The target is spermidine N(1)-acetyltransferase from Thermotogota.

Target sequence: MLHSERLFLRPYEIADAKNVLVFRNDPEVRRFLVPGIPYPLSVIEEERWIEGQSKEAECKSFAIILKETGEYIGGCGFNRINWQSRVATIGIFLGQPFWNKGLGTEAVRILIEFAFGELNVNKIKLQVFSFNKRAIRSYEKNGFKIEGVLREEVYRNGQYYDEIVMGLLASEWKDRRSAGETRSV

Starting binder sequence: SKEIEELRFLIRALQQELRIAQDQLENGNRMISRSTTQQLINMYKQLIRILQKELARVIAEEAQ

Predicted structure:
């Protein structure tokens, strides 16, 4: 699977389930989560509902693994691929201990190289909250450009928040590779 | 069996997290970006599928 200096990506495995649930209880991750609505707890309804979710063969999620320790640190992958337009939407999350160390930037780079080099998409895009300046800078380091602001897109805790749409074109990625990436790395 | 009960517990916990994430995505009441929320959803679906297959295997094995 794809790798970088410090990371590799792999498919999720049974053993990851405990680590994933630990991330759910992380105070910083939990701060951004909202308690769920009361949902009917019928086991049959739950199984039917989940079974109806599997339609897209191109939605892929990878576990992010530190090479040095073998430690699971988060997840990333393709949320959606529109094959007609050749546009992929990506997402990423990291556990709090791994923030501010360039690891998110490194993981996104792996996805970019896979998307353009192997999947041959034309564009990669994502949404990020306007207040998440760290994530925005991380995406900009990988060549993403801001394409728009979705004003007052999310309501929470009595307040509205904006989301930013960012994108990267295959031609822009190829130009960065041709220049040897010496300009702004 | 203990293994079966542990697998069922993990599956139900992940199913609950999946429902929460999907509601947040659909209703917009979230502090996690759409991109990150969708990745959590995809991850939960994959893990549930993997665990359900393992549960079925263990149940069949113990029924022999």
């Amino acid at each position: 699977m794809l790798h970088s200096e410090r990371l590799f990506l792999r498919p999720y495995e049974i053993a990851d389930a405990k680590n994933v649930l630990v991330f759910r209880n992380d105070p910083e991750v939990r701060r951004f989560l909202v308690p769920g609505i009361p949902y009917p707890l019928s086991v049959i309804e739950e199984e039917r509902w989940i079974e109806g979710q599997s339609k897209e063969a191109e939605c892929k999620s990878f576990a992010i693994i530190l090479k040095e320790t073998g430690e699971y640190i988060g997840g990333c992958g393709f949320n959606r691929i529109n094959w007609q337009s050749r546009v992929a939407t990506i997402g990423i999350f990291l556990g709090q201990p791994f923030w501010n160390k360039g690891l998110g930037t490194e993981a996104v780079r792996i996805l970019i190289e896979f998307a353009f080099g192997e999947l041959n998409v034309n564009k990669i895009k994502l949404q990020v909250f306007s207040f998440n300046k760290r994530a925005i800078r991380s995406y900009e380091k990988n060549g993403f450009k801001i394409e728009g602001v979705l004003r007052e897109e999310v309501y929470r805790n009595g307040q509205y928040y904006d989301e930013i749409v960012m994108g990267l074109l295959a031609s822009e990625w190829k130009d960065r590779r041709s220049a040897g990436e010496t300009r702004s790395v | 069996s203990k293994e079966i009960e542990e697998l069922r517990f993990l599956i139900r916990a992940l199913q609950q997290e999946l429902r929460i994430a999907q509601d947040q995505l659909e209703n917009g009441n979230r502090m996690i970006s759409r991109s990150t929320t969708q990745q959590l959803i995809n991850m939960y679906k994959q893990l549930i599928r993997i665990l359900q297959k393992e549960l079925a295997r263990v149940i069949a094995e113990e029924a022999q």

All structures and changes in binding described here are computed predictions, and none has been checked by measurement.

The first round tests p.Arg19Glu + p.Arg30Lys. The binder's Arg19 rests on target Trp49, while its loop residue Arg30 lies against target Val154 and forms a salt bridge with Glu163. The variant ranks worse. Glu19 finds no lasting partner, and Lys30 trades both contacts for a hydrogen bond to the backbone of target Pro35. Binder Arg34 takes over the salt bridge, apparently without making up for the losses.

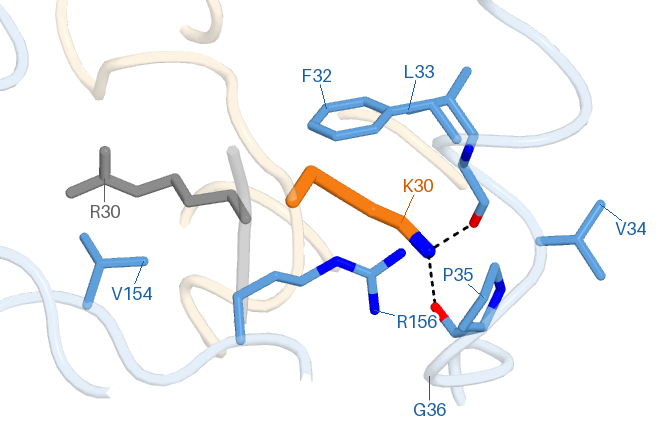
The site of p.Arg30Lys with target Pro35, Val154 and Arg156, showing the old side chain in gray, the new in orange and target residues in blue. Dashes in these pictures mark polar contacts in a single prediction; only those that persist from model to model count as bonds in the text.

Next, p.Arg19Lys alone replaces the arginine that leans on target Trp49. The ranking holds level. Lys19 settles against target Tyr39 instead, suggesting that one long, positive side chain serves about as well as another. The starting design remains the parent sequence.

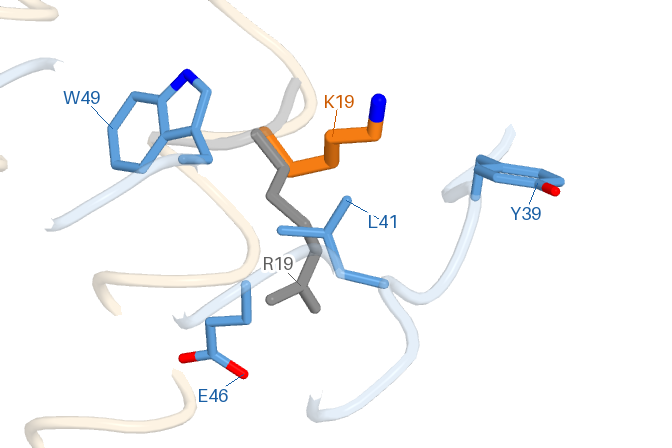
The p.Arg19Lys mutation near target Tyr39 and Trp49.

Round three, p.Arg34Ala + p.Leu51Arg, alters the second helix. Arg34 contacts target Gln127 and hydrogen-bonds through its backbone to Glu163, and Leu51 sits on target Ile14 and Ala17. The predicted loss is large, and the binder can no longer be placed reliably. Putting a charge on that nonpolar patch is a plausible cause, though the mutations are not tested separately.

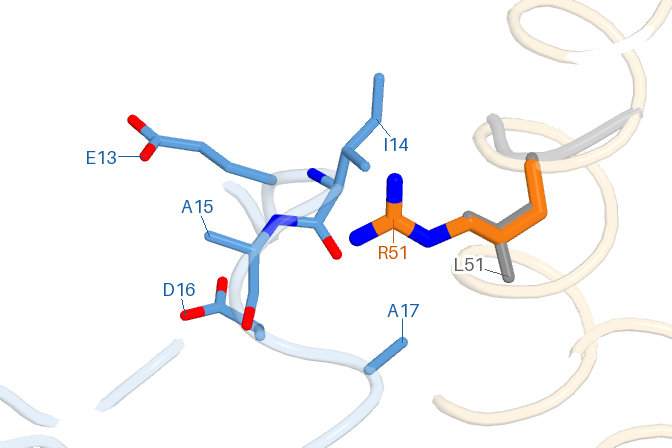
The p.Leu51Arg mutation beside target Ile14 and Ala17, with the variant overlaid on the parent's pose.

In p.Met43Gln + p.Ile50Tyr, the outgoing methionine nestles among target Tyr12, Val20 and Phe93, and the isoleucine meets Tyr12 and Ile14. This design ranks far lower, with no trustworthy binding position. Glutamine may be too polar for its hydrophobic surroundings, tyrosine too bulky, or both.

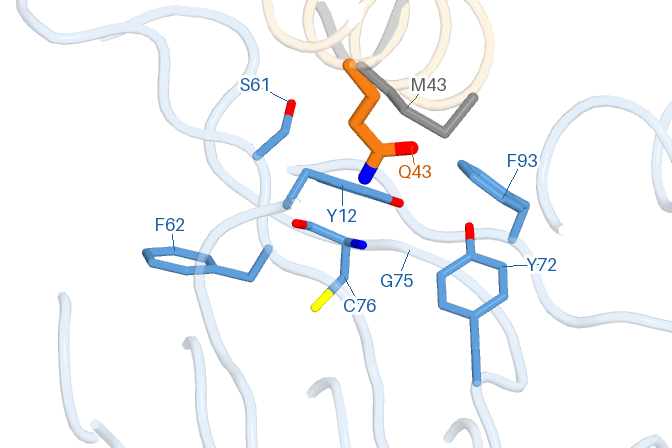
The p.Met43Gln mutation near target Tyr12 and Phe93, superimposed on the parent's pose.

Round five brings p.Arg34Asp + p.Arg49Lys, changing the residue against target Gln127 and one that grazes target Ser54. Predicted binding is essentially unchanged. Lys49 makes no consistent contact, and Asp34 keeps both the packing and the backbone bond to Glu163. Position 34 seems not to need a positive charge.

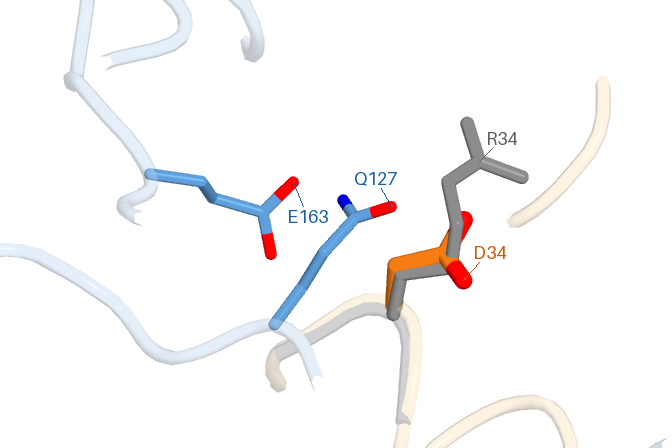
The p.Arg34Asp mutation with target Gln127 and Glu163.

Two polar residues change in p.Ser33Arg + p.Gln46Ser. Loop residue Ser33 hydrogen-bonds to the backbone of target Gln127 and touches Val128, while Gln46 lies on target Ser61. The modelled interface deteriorates. Arg33 only brushes Gln127, Ser46 scarcely reaches target Tyr12, and binder Arg30 loses its packing and salt bridge. A long side chain at 33 may unsettle the loop.

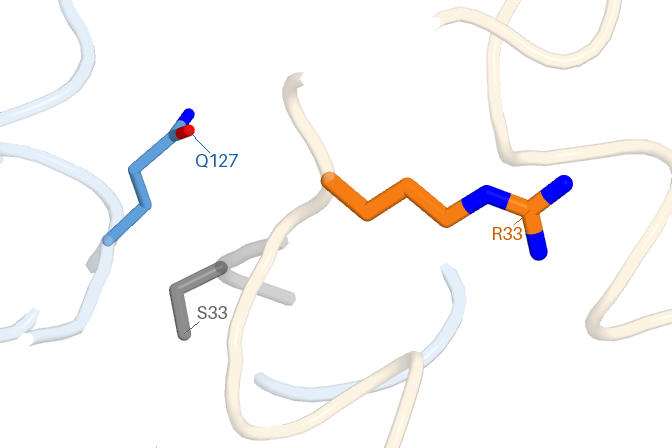
The p.Ser33Arg mutation by target Gln127, with the old binder overlaid on the new pose.

Round seven, p.Ile48Val, trims a second-helix residue that has no regular contact with the target. It ranks about the same. Valine makes none either, which probably explains the indifference.

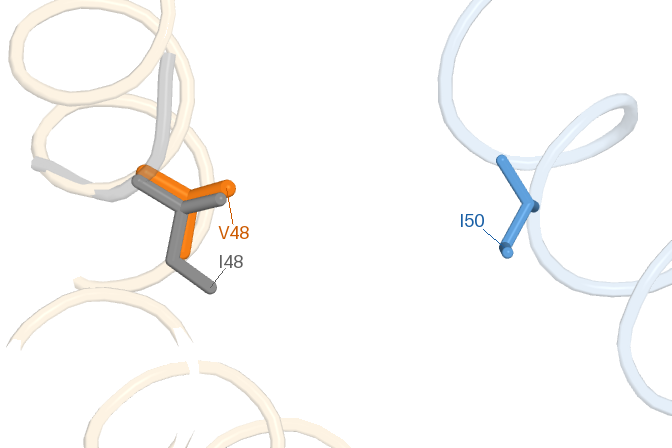
The p.Ile48Val mutation and target Ile50.

With p.Ile32Ala + p.Arg34Phe, the binder swaps a loop residue resting on target Phe32 and Leu33, along with the arginine at target Gln127. There is no appreciable predicted gain or loss. Ala32 gives up that packing and just skims target Phe129, while Phe34 preserves the arginine's contacts. The bond to Glu163 uses the binder's backbone, which may be why such different side chains fit. The parent sequence is still the starting design.

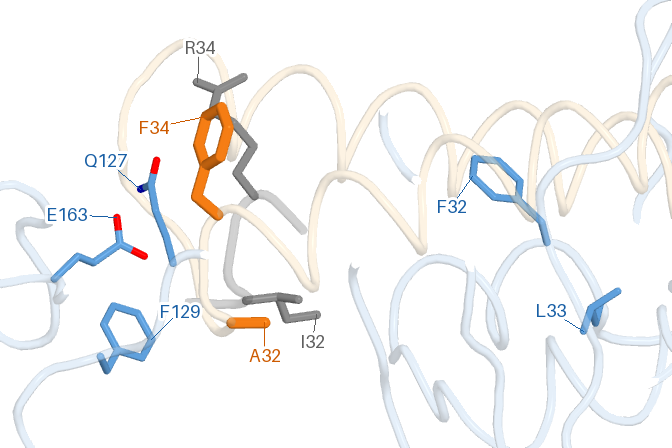
The p.Ile32Ala + p.Arg34Phe pair among target Phe32, Leu33, Gln127, Phe129 and Glu163.

Round nine is p.Asn42Leu, at a second-helix position in only glancing contact with target Cys59, Ser61, Phe78 and Asn79. The variant ranks better and becomes the parent sequence. Leu42 packs against Cys59 and Asn79, and the pose shifts: binder Ser35 reaches target Leu126 and Gln38 hydrogen-bonds to Asn79, although first-helix contacts with target Trp49 and Gln53 go. Leucine likely fills space that asparagine left loosely occupied.

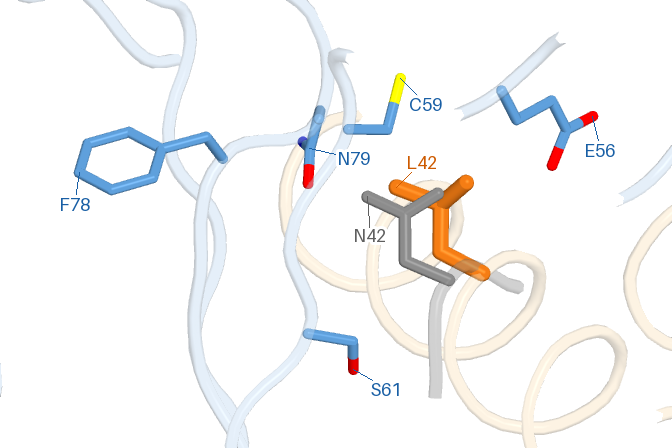
The p.Asn42Leu mutation with target Cys59, Ser61, Phe78 and Asn79.

Then p.Gln38Ser + p.Gln39Asn shortens two neighbors. Gln38 bonds to target Asn79, and Gln39 bonds to Ser61 and Asn79 while lying across Cys76, Gly77, Gly91 and Phe93. The result is a poorer predicted binder. Ser38 loses its hydrogen bond, and Asn39 keeps its own but falls short of Gly77 and Phe93. Reach appears to matter against these target strands.

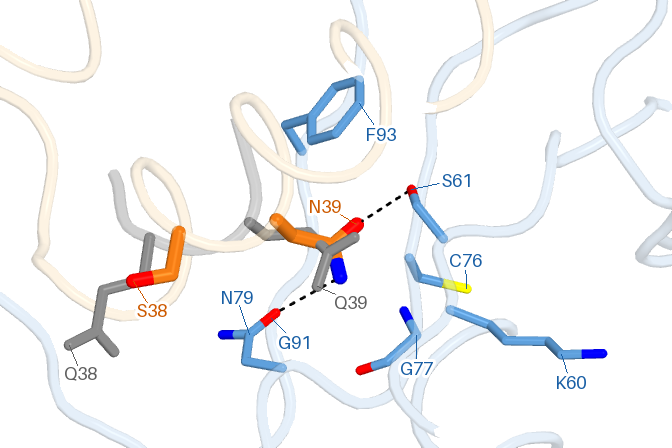
The p.Gln38Ser + p.Gln39Asn pair facing target Ser61, Gly77, Asn79 and Phe93.

Round eleven tries p.Met31Leu + p.Arg34Asn. In the loop, Met31 lies against target Phe131 and Arg156, and Arg34 still meets target Gln127 and Glu163. The design ranks lower. The pose moves, Leu31 loses steady contact, and binder Ser33 lets go of Gln127. Asn34 retains its backbone bond and touches target Phe129. Given the earlier tolerance at 34, losing methionine's flexible reach is the likelier cause.

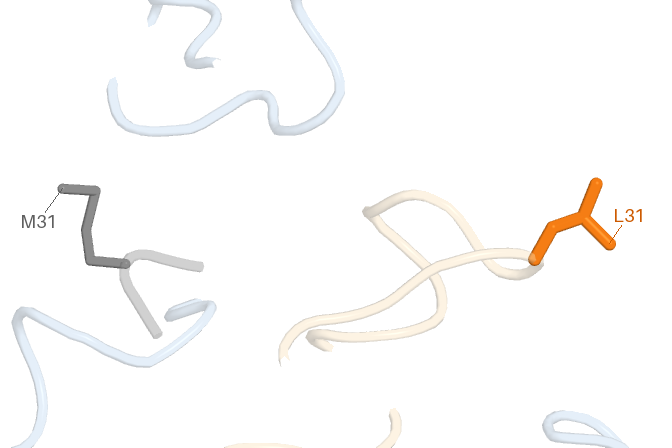
The p.Met31Leu mutation, with the old binder overlaid on the new pose and no target residue near enough to draw.

In p.Leu18Phe + p.Ser33Thr, the leucine being replaced hardly touches target Trp49, and the serine bonds to the backbone of target Gln127. A predicted loss follows. Yet Phe18 now packs on Trp49, and Thr33 keeps the bond while adding contact with Val128 and Phe129. The contacts do not explain this result.

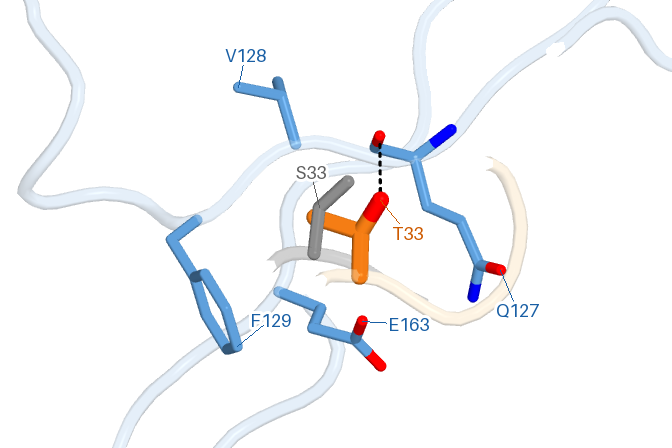
The p.Ser33Thr mutation beside target Gln127, Val128 and Phe129.

Round thirteen is p.Gln39Phe + p.Gln46Leu. Gln39 spans the target's strands, bonding to Ser61 and Asn79, while Gln46 now only skirts target Tyr12 and Ser61. The modelled interface improves, and this becomes the parent sequence. Phe39 forfeits the side-chain hydrogen bonds but covers the same surface plus Gly75, and Leu46 packs on Tyr12. Glycines have no side chains and so plausibly leave room for a flat ring, but either mutation could drive the gain.

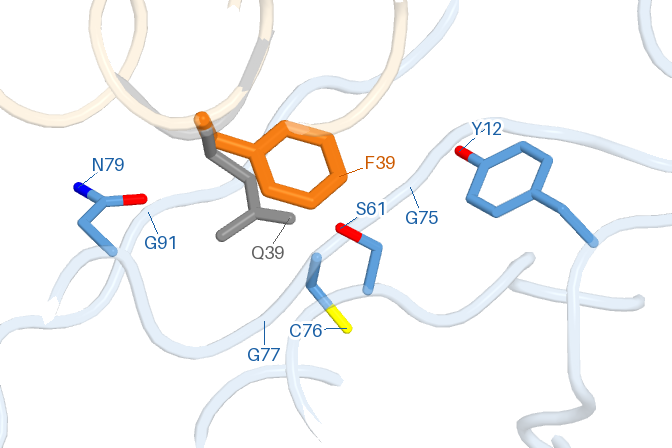
The p.Gln39Phe mutation over target Ser61, Gly75, Cys76, Gly77 and Gly91.

On the first helix, p.Gln15Met + p.Gln16Val replaces one glutamine that brushes target Val43 and another with no stable partner. The pair ranks higher and is carried forward as the parent sequence. Met15 only grazes target Tyr39, but Val16 sits against target Val29 and Phe32, and binder Phe9 picks up target Leu33. This added hydrophobic packing probably helps, though neither mutation is tried alone.

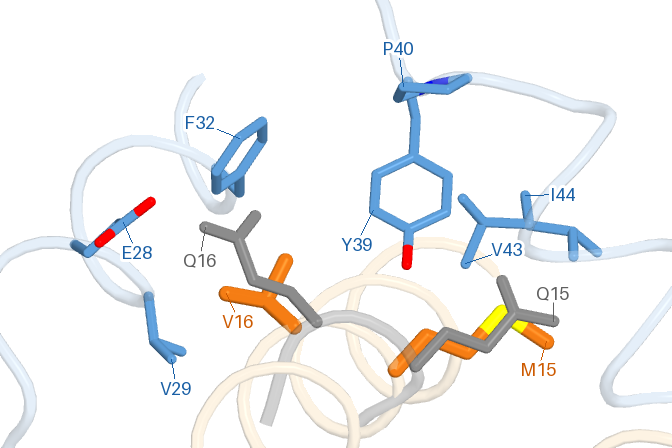
The p.Gln15Met + p.Gln16Val pair near target Val29, Phe32, Tyr39 and Val43.

Round fifteen combines p.Arg30Asp + p.Glu54Leu. Arg30 holds target Val154 and Glu163, and Glu54 rests on target Ile14. The variant ranks far worse. Leu54 still touches Ile14, but Asp30 loses the packing and salt bridge and lands near the like-charged target Asp26. Repulsion and lost contacts likely outweigh its new backbone bond to target Arg156.

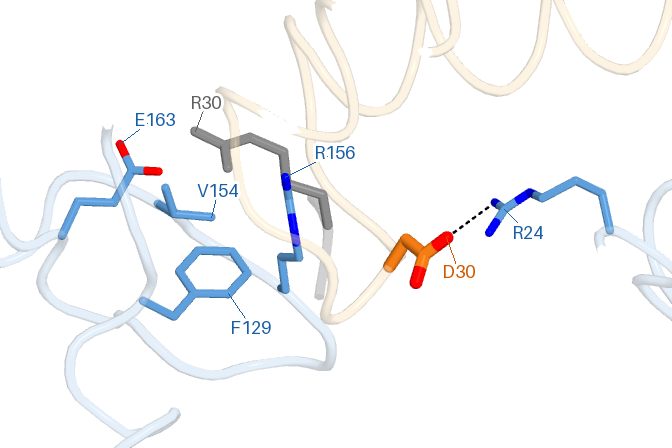
The p.Arg30Asp mutation with target Val154, Arg156 and Glu163.

For p.Leu18Ala + p.Phe39Trp, the leucine has no steady contact beforehand, and the phenylalanine covers the target's glycine-rich strands. The ranking barely moves, so the parent sequence stays. Trp39 covers the same residues and hydrogen-bonds to target Ser61, and Ala18 meets target Trp49. Binder Leu46 and Leu47 each lose a contact, perhaps cancelling those additions.

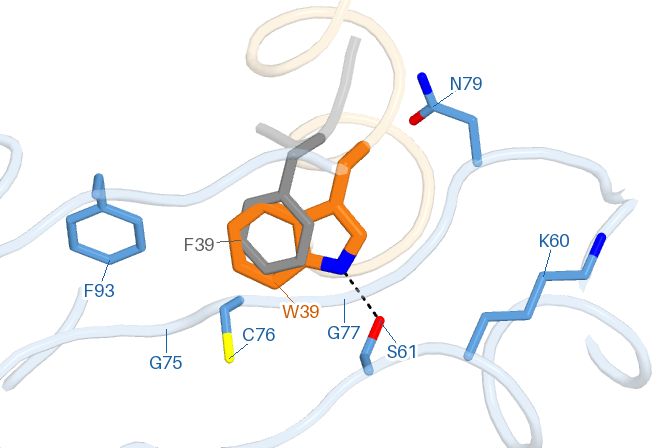
The p.Phe39Trp mutation against target Ser61, Gly75, Gly77 and Phe93.

Round seventeen tests p.Glu6Leu + p.Ser35Thr. Glu6 forms a salt bridge with target Lys18, while Ser35 touches target Leu126 and hydrogen-bonds to Asn79 and Gln127. Predicted binding stays level, and neither mutation is kept. Leu6 drops out of contact, whereas Thr35 preserves the bonds and adds packing on target Thr89 and Gln127. The effects may offset each other, or both be small.

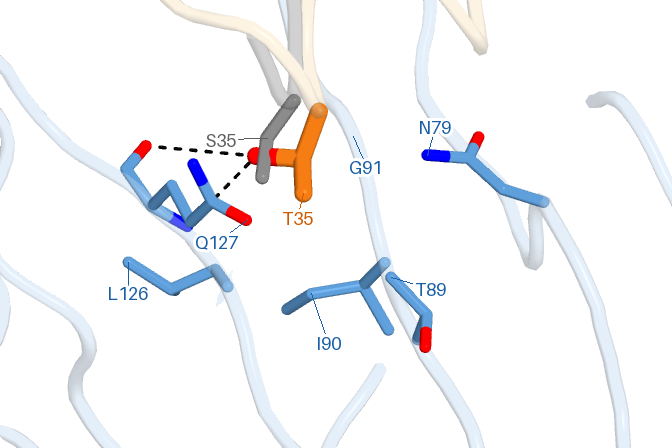
The p.Ser35Thr mutation among target Asn79, Thr89, Leu126 and Gln127.

With p.Gly28Leu, a side chain is added where the loop passes lightly by target Val154 and Tyr155. This is a poorer predicted binder. Leu28 makes only faint contact with target Glu153 and Val154, and binder Met31 comes off target Phe131 and Arg156. Glycine may permit a loop shape that leucine disfavors.

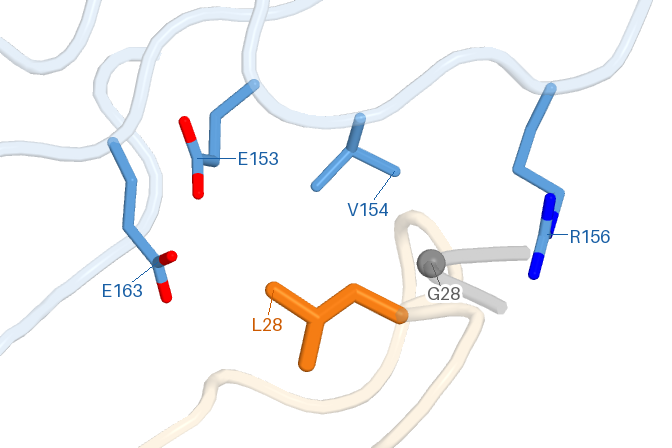
The p.Gly28Leu mutation near target Glu153 and Val154.

The best design overall comes from round fourteen and carries p.Gln15Met + p.Gln16Val + p.Gln39Phe + p.Asn42Leu + p.Gln46Leu. It ranks far better than the start, with a confidently predicted interface.

Final binder sequence: SKEIEELRFLIRALMVELRIAQDQLENGNRMISRSTTQFLILMYKLLIRILQKELARVIAEEAQ

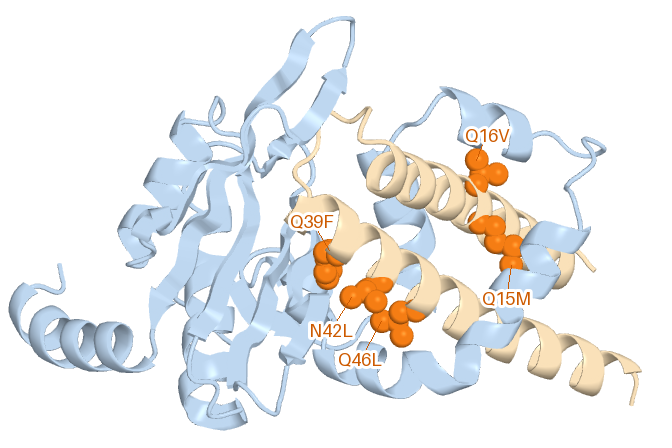
The whole final complex, with the target pale blue, the binder pale orange and side chains that differ from the start as orange spheres.

For this target, the predictions favor a largely hydrophobic face on the binder's second helix: an aromatic ring at 39 over the glycine-rich strands, leucine at 42 beside target Asn79, and nonpolar residues at 43, 46, 47, 50 and 51 along the surface formed by target Tyr12, Ile14, Ala17 and Val20. On the first helix, they favor the pairing of Met15 with Val16, the latter against target Val29 and Phe32.

In and around the binder's loop, they favor keeping Gly28, Arg30 for target Glu163, Met31 for target Phe131 and Arg156, and small hydroxyl side chains at 33 (preferably serine) and 35 for the backbone of target Gln127. Positions 34 and 48 look more permissive. Judging mostly from paired mutations, the changes to avoid are an acid at 30, bulk at 28 or 33, shorter side chains at 38 and 39, and polar or charged replacements at 43, 50 and 51.